Reading a nanobody interface on a bacterial acylphosphatase, one substitution at a time

The surface that this binder covers is built mostly from two helices and the short loop that follows one of them. It is a mixed patch: small nonpolar side chains and tryptophans sit beside acidic residues, a lysine, and polar glutamine and serine. A binder therefore has to satisfy charge and fill shallow greasy ground at the same time. The target is an acylphosphatase from Pseudomonadota, a small enzyme that hydrolyses acyl phosphates, and the sequence shown may be one domain of it. The binder is a nanobody. All structures and effects below were computed by a structure prediction model, not measured, and real binding may differ.

Target sequence: MTTHTDTCRRFIVTGRVQGVWYRASTQDQAQSLGLRGQVRNCPDGRVEVIACGAPEALKALEAWLWDGPAEARVRSVDSSPADDPSHPDFVIA
Starting binder sequence: QVQLVESGGGLVQAGGSLRLSCAASGSIISSYLTGWYRQAPGKQRELVAAITRRGRIVYADSVKGRFTLSRDNAKNTVYLQMNSLKPEDTAVYYCNVGGLRGYWGQGTQVTVSS

The two are predicted to dock like this:
């Protein structure tokens, strides 16, 4: 149970990012990196990702978010600090 | 089952170079985040470098400029060219496909003497 304190980051993803399996793909990648948190579609067409874990894993997730799944066209990924959503794994919200 | 085989580790003097290889038994390297992690005695495993499906590459800050990750999809292989090695690079290096819960190799030892 003892660990480093997890860092949580929010990533806001813009572009053609809804309706292209972005959330499911994000969940798969985050789980593979050992990150917990959530991904959701925002009403304004953006995707919000909140991920918690090791700094290097967060860096790798951010790089992947710029690519996304094959059908996505990502315009921007904006990173900011986030509060811990307290999920034990990575969920689609 | 997919197997990952690491090679290329060894003993090298500080300032030297090594090239690590990780070969996969299936065509999974082009489909997932693939990369290298390392673990020194008494430390947690840390990401060294990773490449995304579309070819974006991330490096840990401690190796940026010294290590180069590349991928050969036809050979199902990723490579880590390690230049300007330092004693603090000493660790077991693990190839990984799919993150912490994905596929791992058995590791290859890299030892950098001063």
């Amino acid at each position: 149970m003892t660990t480093h304190t997890d860092t949580c980051r929010r990533f806001i993803v813009t572009g053609r990012v809804q309706g292209v399996w972005y959330r499911a793909s994000t969940q798969d990648q985050a789980q593979s990196l050992g990150l917990r948190g959530q991904v959701r579609n925002c009403p304004d067409g953006r995707v919000e990702v909140i991920a918690c874990g090791a700094p290097e894993a967060l860096k790798a997730l951010e790089a992947w978010l710029w690519d996304g799944p094959a059908e996505a066209r990502v315009r921007s990924v904006d990173s900011s600090p986030a509060d811990d959503p307290s999920h034990p794994d990575f969920v689609i919200a | 089952q997919v197997q990952l085989v690491e090679s290329g580790g060894g003993l090298v003097q500080a300032g030297g170079s090594l090239r690590l290889s990780c070969a996969a038994s299936g065509s999974i390297i082009s489909s997932y985040l693939t990369g290298w992690y390392r673990q020194a005695p008494g430390k947690q495993r840390e990401l060294v470098a990773a490449i995304t499906r579309r070819g974006r590459i991330v490096y840990a800050d401690s190796v940026k400029g010294r290590f180069t990750l590349s991928r050969d999809n036809a050979k199902n292989t990723v490579y880590l060219q390690m230049n300007s090695l330092k004693p603090e690079d000493t660790a077991v290096y693990y190839c990984n496909v799919g993150g912490l819960r994905g596929y791992w190799g058995q590791g290859t030892q890299v030892t950098v003497s001063s």

Numbering runs sequentially along each chain, so it may not match standard antibody numbering. In the starting model, CDR2 of the binder did much of the work. Its Arg56 formed a salt bridge with target Asp67, its Thr52 hydrogen-bonded to the same aspartate, and its Arg53 and Arg54 reached the backbone of the loop at target 67 to 70. Binder Val58 lay against target Lys59. From CDR1, binder Leu33 met target Leu33, while CDR3 paired with target Ser32 through the backbone of Leu100 and Arg101. In the framework, binder Asp61 formed a salt bridge with target Lys59, and binder Glu46 sat near target Glu56, a pairing of like charges.

Trial 1. With L33I + R53T introduced into the binder, binding to the target was predicted to weaken by a large margin. Leu33 had touched target Leu33, and the Arg53 side chain had hydrogen-bonded to the backbone of target Gly68. The model could not place the variant reliably, so there were no new contacts to read. Threonine is shorter and uncharged, which may have cost the Gly68 contact, but the two substitutions were not separated. The parent sequence stayed as it was.

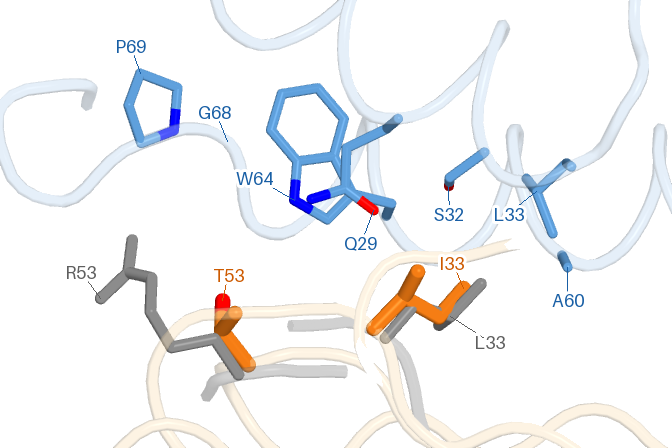
L33I + R53T in the binder, old side chains gray and new ones orange, with target residues including Leu33, Trp64 and Gly68 in blue. Dashes in these pictures mark polar contacts in a single prediction; a bond that most other predictions lack is treated as absent in the text.

Trial 2. It seemed that the R56Y variant would bind the target less strongly than the parent sequence, according to the model. Arg56 in CDR2 had rested against target Trp66 and Asp67 and formed a salt bridge with Asp67. Tyrosine is aromatic but carries no positive charge, so the loss of that ionic partner is a likely reason. The variant's own contacts could not be modelled with confidence. Arg56 was kept.

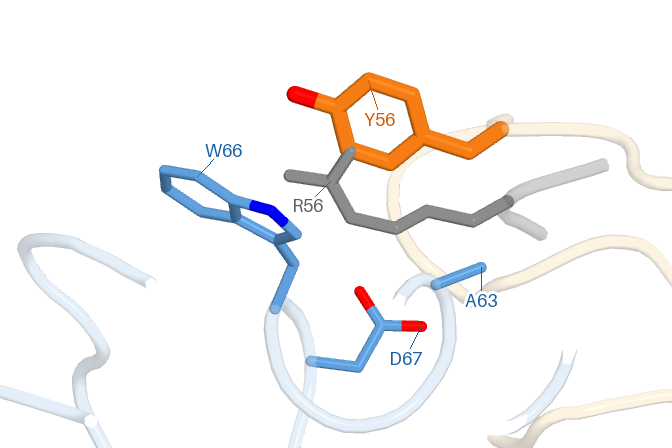
R56Y in the binder, with target residues Ala63, Trp66 and Asp67.

Trial 3. Change: R54L. Expected effect on the binder's hold on the target: tighter. The Arg54 side chain had hydrogen-bonded to the backbone of target Asp67, Pro69 and Ala70. Leu54 kept its place against Asp67 and made a hydrogen bond to it through its own backbone. Fewer polar contacts with a better prediction may mean that the charged arginine paid too much to leave water, though the contacts do not prove it. Binder Glu46 also no longer sat close to target Glu56. R54L was carried forward into the parent sequence.

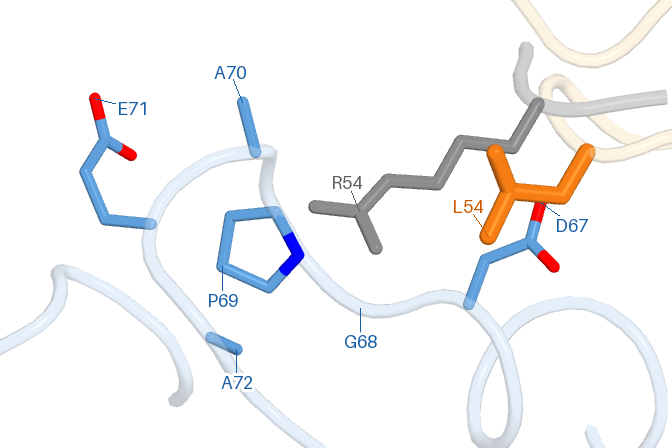
R54L in the binder, with target residues Asp67 through Ala72.

Trial 4. It was T52E + L54H that was being evaluated, and the resulting binder was predicted to be a much looser binder of the target than the parent sequence. Thr52 had touched target Ala63 and hydrogen-bonded to target Asp67, beside Leu54. Glutamate would bring a negative charge towards that aspartate, so repulsion is a plausible contributor. No dependable pose emerged, and the histidine's share is unknown. Neither substitution was kept.

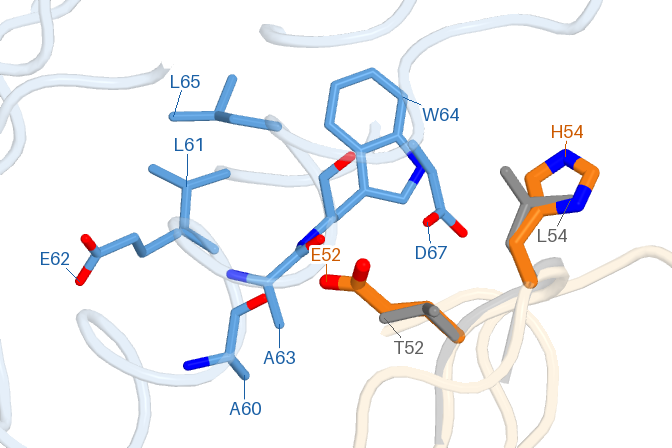
T52E + L54H laid onto the earlier design's pose, with target residues including Ala63, Trp64 and Asp67.

Trial 5. Per the model, R53Y probably did not alter affinity for the target. The backbone hydrogen bond from binder position 53 to target Asp67 survived, while the arginine side chain's bond to the backbone of target Gly68 was lost. Elsewhere, the backbone of binder Ser31 gained a hydrogen bond to target Trp64, and binder Leu33 reached target Ala60. These gains may have offset the loss. The parent sequence retained Arg53.

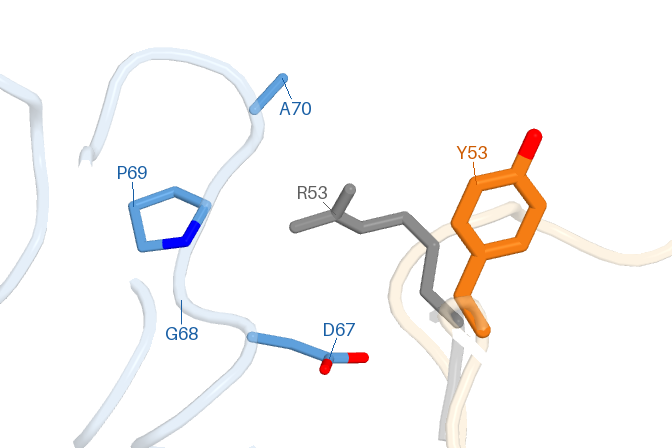
R53Y in the binder, with target residues Asp67, Gly68, Pro69 and Ala70.

Trial 6. Against the parent sequence, R56L likely lost on binding, and the predicted drop was large. In this parent, Arg56 lay against target Ala63 and Trp66 and kept its salt bridge with target Asp67. Leucine could suit the nonpolar neighbours, but it has nothing to offer the aspartate's charge, which probably explains the fall. The variant had no trustworthy placement on the target. Arg56 remained.

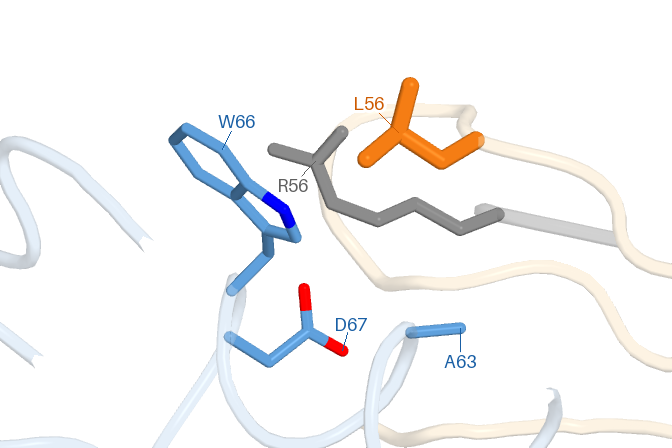
R56L in the binder, with target residues Ala63, Trp66 and Asp67.

Trial 7. With R56V introduced into the binder, binding to the target was predicted to weaken greatly. The contacts at stake were the same: target Ala63, Trp66 and the salt bridge to Asp67. Valine is both uncharged and much shorter than arginine, so it could neither replace the ionic bond nor reach as far. Again the model gave no reliable interface to inspect, and the parent sequence was unchanged.

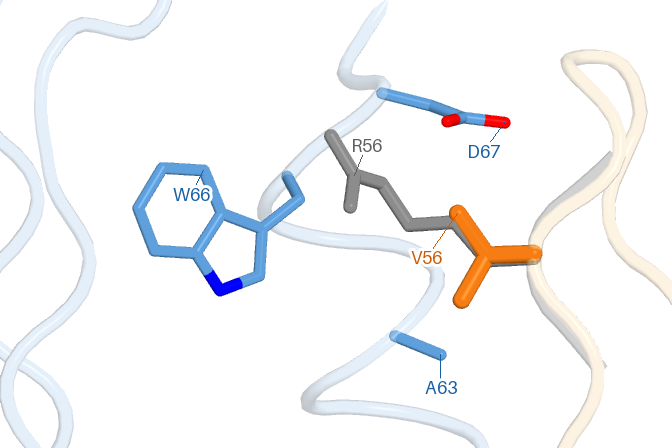
R56V in the binder, with target residues Ala63, Trp66 and Asp67.

Trial 8. It seemed that the V58Q variant would bind the target far less strongly than the parent sequence, as modelled. Val58, in CDR2, had lain against target Lys59 and Ala60. Glutamine is longer and polar, and may fit poorly beside the small, nonpolar alanine. Its contacts could not be assigned with confidence, so this remains an inference from size and polarity. Val58 stayed.

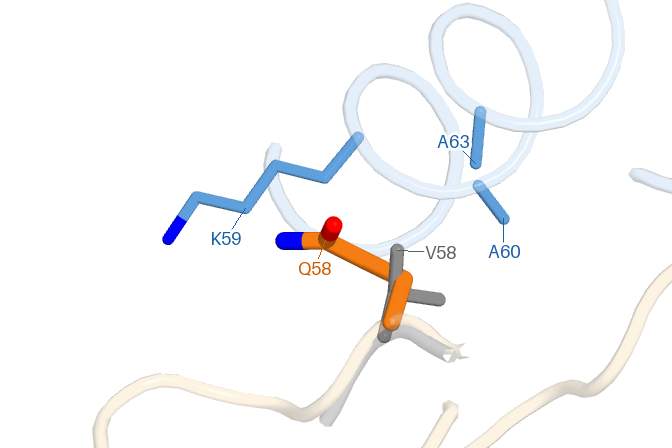
V58Q in the binder, with target residues Lys59, Ala60 and Ala63.

Trial 9. Change: L100F. Predicted effect on the binder's hold on the target: looser. Leu100 in CDR3 had touched target Ser32, and Phe100 touched the same residue. The listed contacts therefore do not explain the result. Phenylalanine's extra bulk may have been awkward against a small polar serine, but that is only a suggestion. Leu100 was retained.

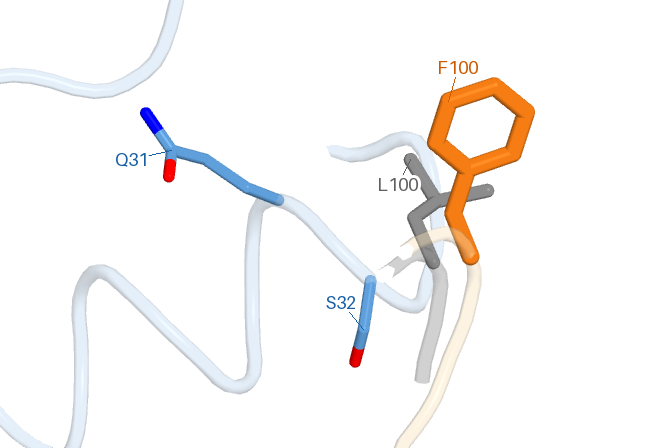
L100F in the binder, with target residues Gln31 and Ser32.

Trial 10. It was V58T that was being evaluated, and the resulting binder was predicted to be a much tighter binder of the target than the parent sequence. Thr58 still lay against target Lys59 but no longer met target Ala60. The backbone of binder Tyr59 gained a hydrogen bond to target Lys59. On the other side of the ledger, binder Ala60 lost its contact with target Glu56, and binder Glu46 again sat near that like-charged residue. Threonine is about valine's size but polar, which may suit a spot beside lysine; the contacts alone do not account for so large a gain. V58T joined R54L in the parent sequence.

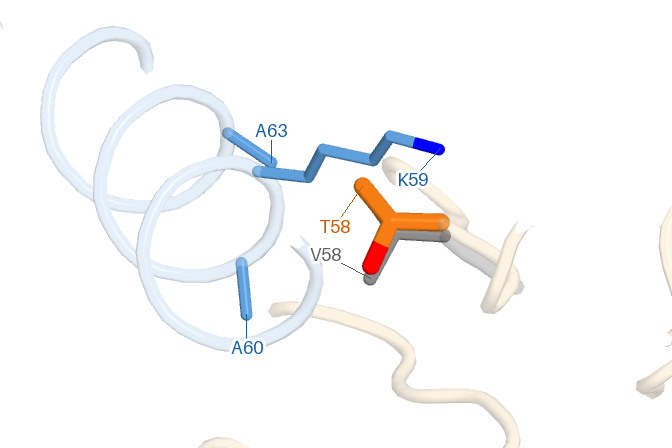
V58T in the binder, with target residues Lys59, Ala60 and Ala63.

Trial 11. Per the model, L100F, now tried in the new parent, probably lowered affinity for the target by a wide margin. Leu100 had touched target Ser32 and paired with it backbone to backbone. Phe100 spread over target Gln31, Ser32 and Gly34, but the backbone pairing was gone, and binder Thr58 shifted to touch target Ala60. More side-chain contact evidently did not compensate; the larger ring may have disturbed the CDR3 pairing. Leu100 was kept.

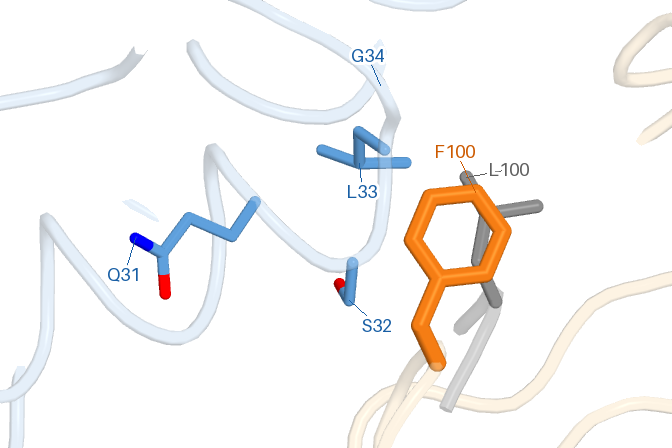
L100F in the binder, with target residues Gln31, Ser32, Leu33 and Gly34.

Trial 12. Against the parent sequence, R53Y likely lost on binding, with a large predicted drop. Arg53 had used its backbone to hydrogen-bond to target Asp67 and its side chain to reach the backbone of target Gly68. Tyr53 kept only a slight contact with Asp67. Binder Leu33 gained target Ala60 but gave up target Gln29. The same substitution had looked neutral before V58T was present, so its effect seems to depend on context. A likely factor here is the loss of both hydrogen bonds. Arg53 stayed.

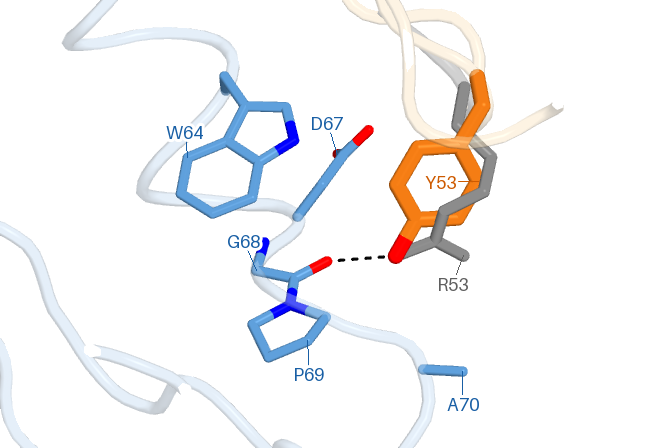
R53Y in the binder, with target residues Trp64, Asp67, Gly68, Pro69 and Ala70.

Trial 13. With T52N + R101A introduced into the binder, binding to the target was predicted to weaken greatly. Thr52 had combined contact with target Ala63 and a hydrogen bond to target Asp67, whereas Arg101 in CDR3 had only grazed target Asp28, Gln31 and Ser32. Asparagine is polar but lacks threonine's methyl group, which may matter beside Ala63. With no reliable pose and two substitutions together, the blame cannot be divided. The parent sequence was unchanged.

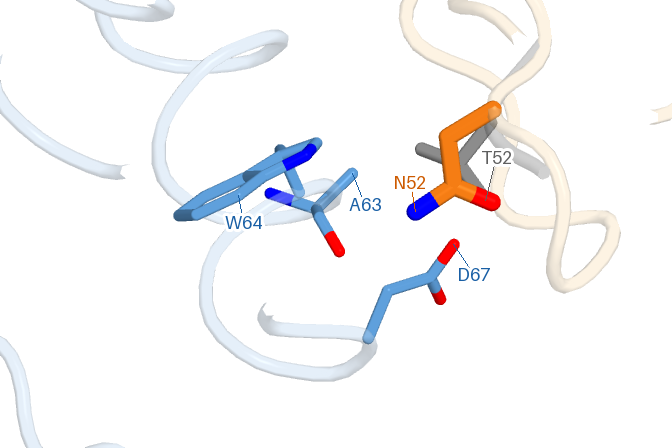
T52N of this variant laid onto the earlier design's pose, with target residues Ala63, Trp64 and Asp67.

Trial 14. It seemed that the R56W variant would bind the target far less strongly than the parent sequence, as computed. Arg56 was still touching target Ala63 and Trp66 and still paired with target Asp67. Tryptophan offers a large aromatic surface but no positive charge, and the missing salt bridge is again the simplest explanation. The variant's interface was not confidently resolved. Arg56 held its place.

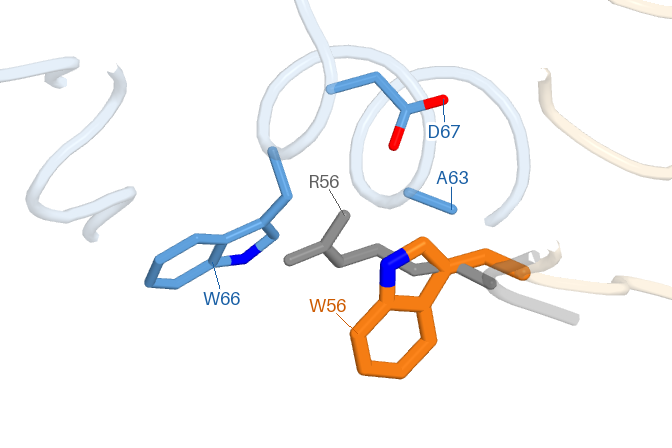
R56W in the binder, with target residues Ala63, Trp66 and Asp67.

Trial 15. Change: R101L. Predicted effect on the binder's hold on the target: neither tighter nor looser. Arg101 had made only glancing contact with target Asp28, Gln31 and Ser32, and Leu101 made no lasting contact at all. Little was there to lose, which fits the flat result and suggests that the arginine's charge contributed little here. The parent sequence kept Arg101.

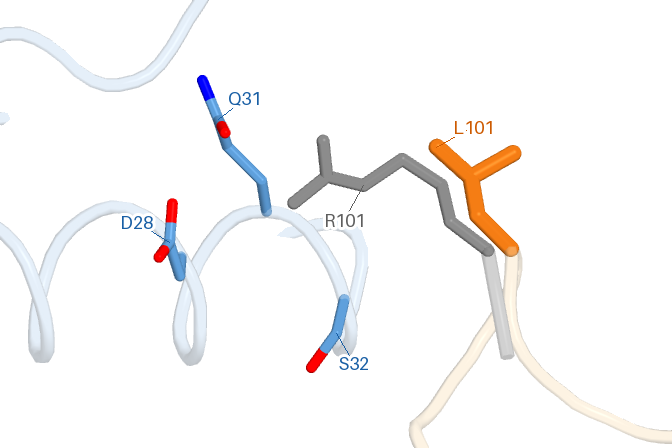
R101L in the binder, with target residues Asp28, Gln31 and Ser32.

Trial 16. It was T52I that was being evaluated, and the resulting binder was predicted to be a much looser binder of the target than the parent sequence. Isoleucine could still offer a nonpolar face to target Ala63, but it has no hydroxyl group with which to hydrogen-bond to target Asp67. That lost polarity is a probable reason, although the variant could not be placed with confidence. Thr52 was retained.

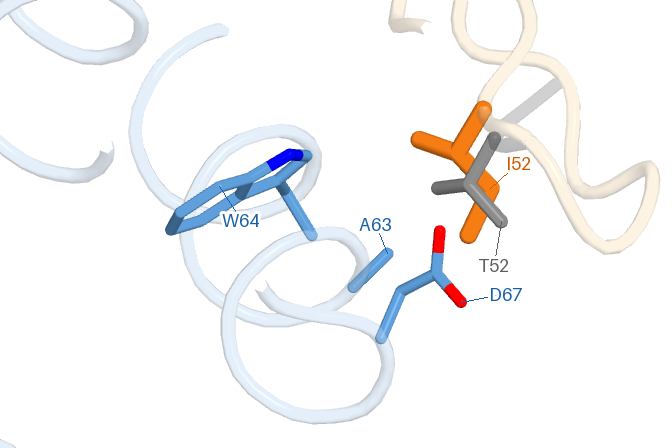
T52I in the binder, with target residues Ala63, Trp64 and Asp67.

Trial 17. Per the model, L33F + G98T probably boosted affinity for the target. Leu33 had touched target Gln29 and Leu33; Phe33 held both and added target Ala60 and Trp64. Gly98 in CDR3 had only brushed target Ser32, while Thr98 settled against target Asp28, Gln29 and Ser32 and hydrogen-bonded to the latter two. Binder Ala60 also regained target Glu56. In exchange, binder Thr58 lost Lys59, and binder Leu100 lost both its contact and its backbone pairing with Ser32. A larger aromatic side chain and a new polar one plausibly helped, but their shares were not isolated. Both were carried into the parent sequence.

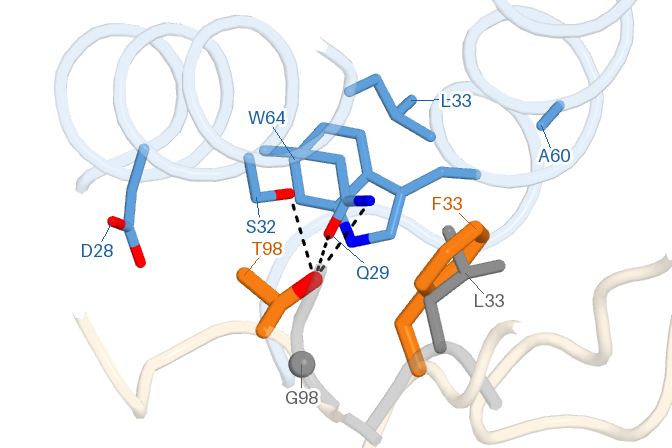
L33F + G98T in the binder, with target residues Asp28, Gln29, Ser32, Leu33, Ala60 and Trp64.

Trial 18. Against the parent sequence, T52S likely lost on binding, again by a large predicted margin. Ser52 kept the hydrogen bond to target Asp67 but lost the contact with target Ala63. Serine differs from threonine by one methyl group, so that small nonpolar contact appears to matter. Binder Phe33 also let go of target Leu33, and the backbone of binder Tyr59 lost its bond to target Lys59, although binder Arg53 now touched Asp67. Thr52 stayed.

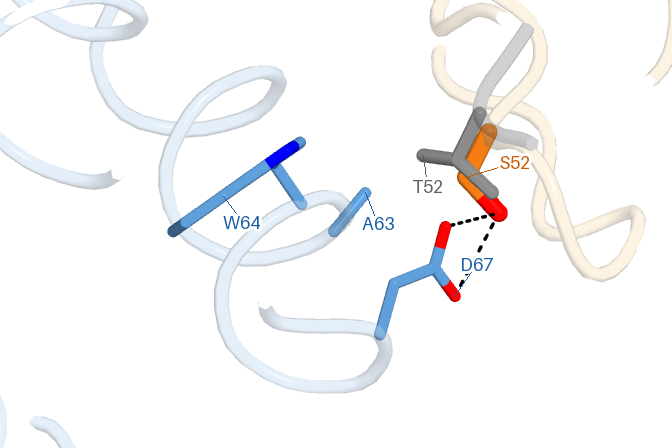
T52S in the binder, with target residues Ala63, Trp64 and Asp67.

Trial 19. With F33R introduced into the binder, binding to the target was predicted to weaken greatly. Phe33 had covered target Gln29, Leu33, Ala60 and Trp64, a largely nonpolar group. Arginine would put a positive charge there with no acidic partner among those residues, a plausible reason for the loss. No dependable pose was found for it. Phe33 was kept.

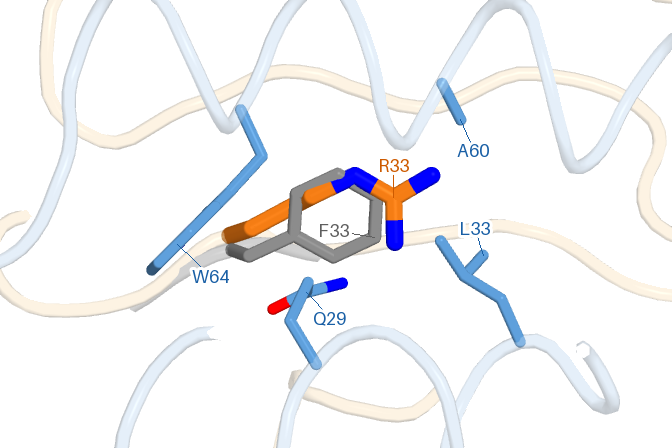
F33R laid onto the earlier design's pose, with target residues Gln29, Leu33, Ala60 and Trp64.

The best design overall was therefore the parent sequence from trial 17, carrying L33F + R54L + V58T + G98T. It was predicted to bind far more strongly than the starting design, with a confidently modelled interface.

Final binder sequence: QVQLVESGGGLVQAGGSLRLSCAASGSIISSYFTGWYRQAPGKQRELVAAITRLGRITYADSVKGRFTLSRDNAKNTVYLQMNSLKPEDTAVYYCNVTGLRGYWGQGTQVTVSS

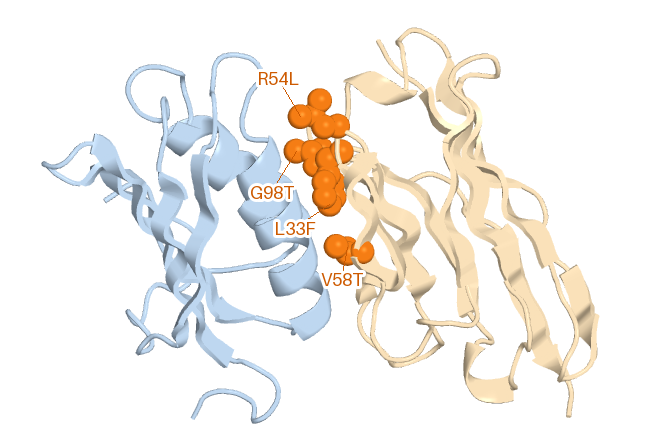
The whole final complex, target pale blue and binder pale orange, with the side chains that differ from the start shown as orange spheres.

What does this target want from a binder? The predictions favor a positive charge at binder position 56, facing target Asp67: tyrosine, leucine, valine and tryptophan all fell short of arginine. They favor threonine at 52, where serine kept the hydrogen bond without the methyl contact and isoleucine could not supply the hydroxyl. Glutamate and asparagine also appeared there in losing variants, but each came with a second substitution.

At 58, compact threonine was favored over valine, and longer glutamine was disfavored. At 54, leucine was favored over arginine; histidine was never tested alone. Arginine at 53 looks worth keeping once Thr58 is present, though tyrosine was tolerated earlier. In CDR3, leucine at 100 was twice favored over phenylalanine, while 101 tolerated leucine and seems a minor contributor.

Against target Gln29, Leu33, Ala60 and Trp64, the predictions favor a broad aromatic side chain at 33 and disfavor a charged one. Threonine at 98 adds polar contacts to target Gln29 and Ser32, but its benefit was seen only together with Phe33. Two framework features were never varied: the salt bridge between binder Asp61 and target Lys59, which looks sensible to preserve, and the proximity of binder Glu46 to target Glu56, which remains an open question. The main things to avoid are removing the charge at 56, trimming or fully greasing position 52, and assuming that more contact always means tighter predicted binding.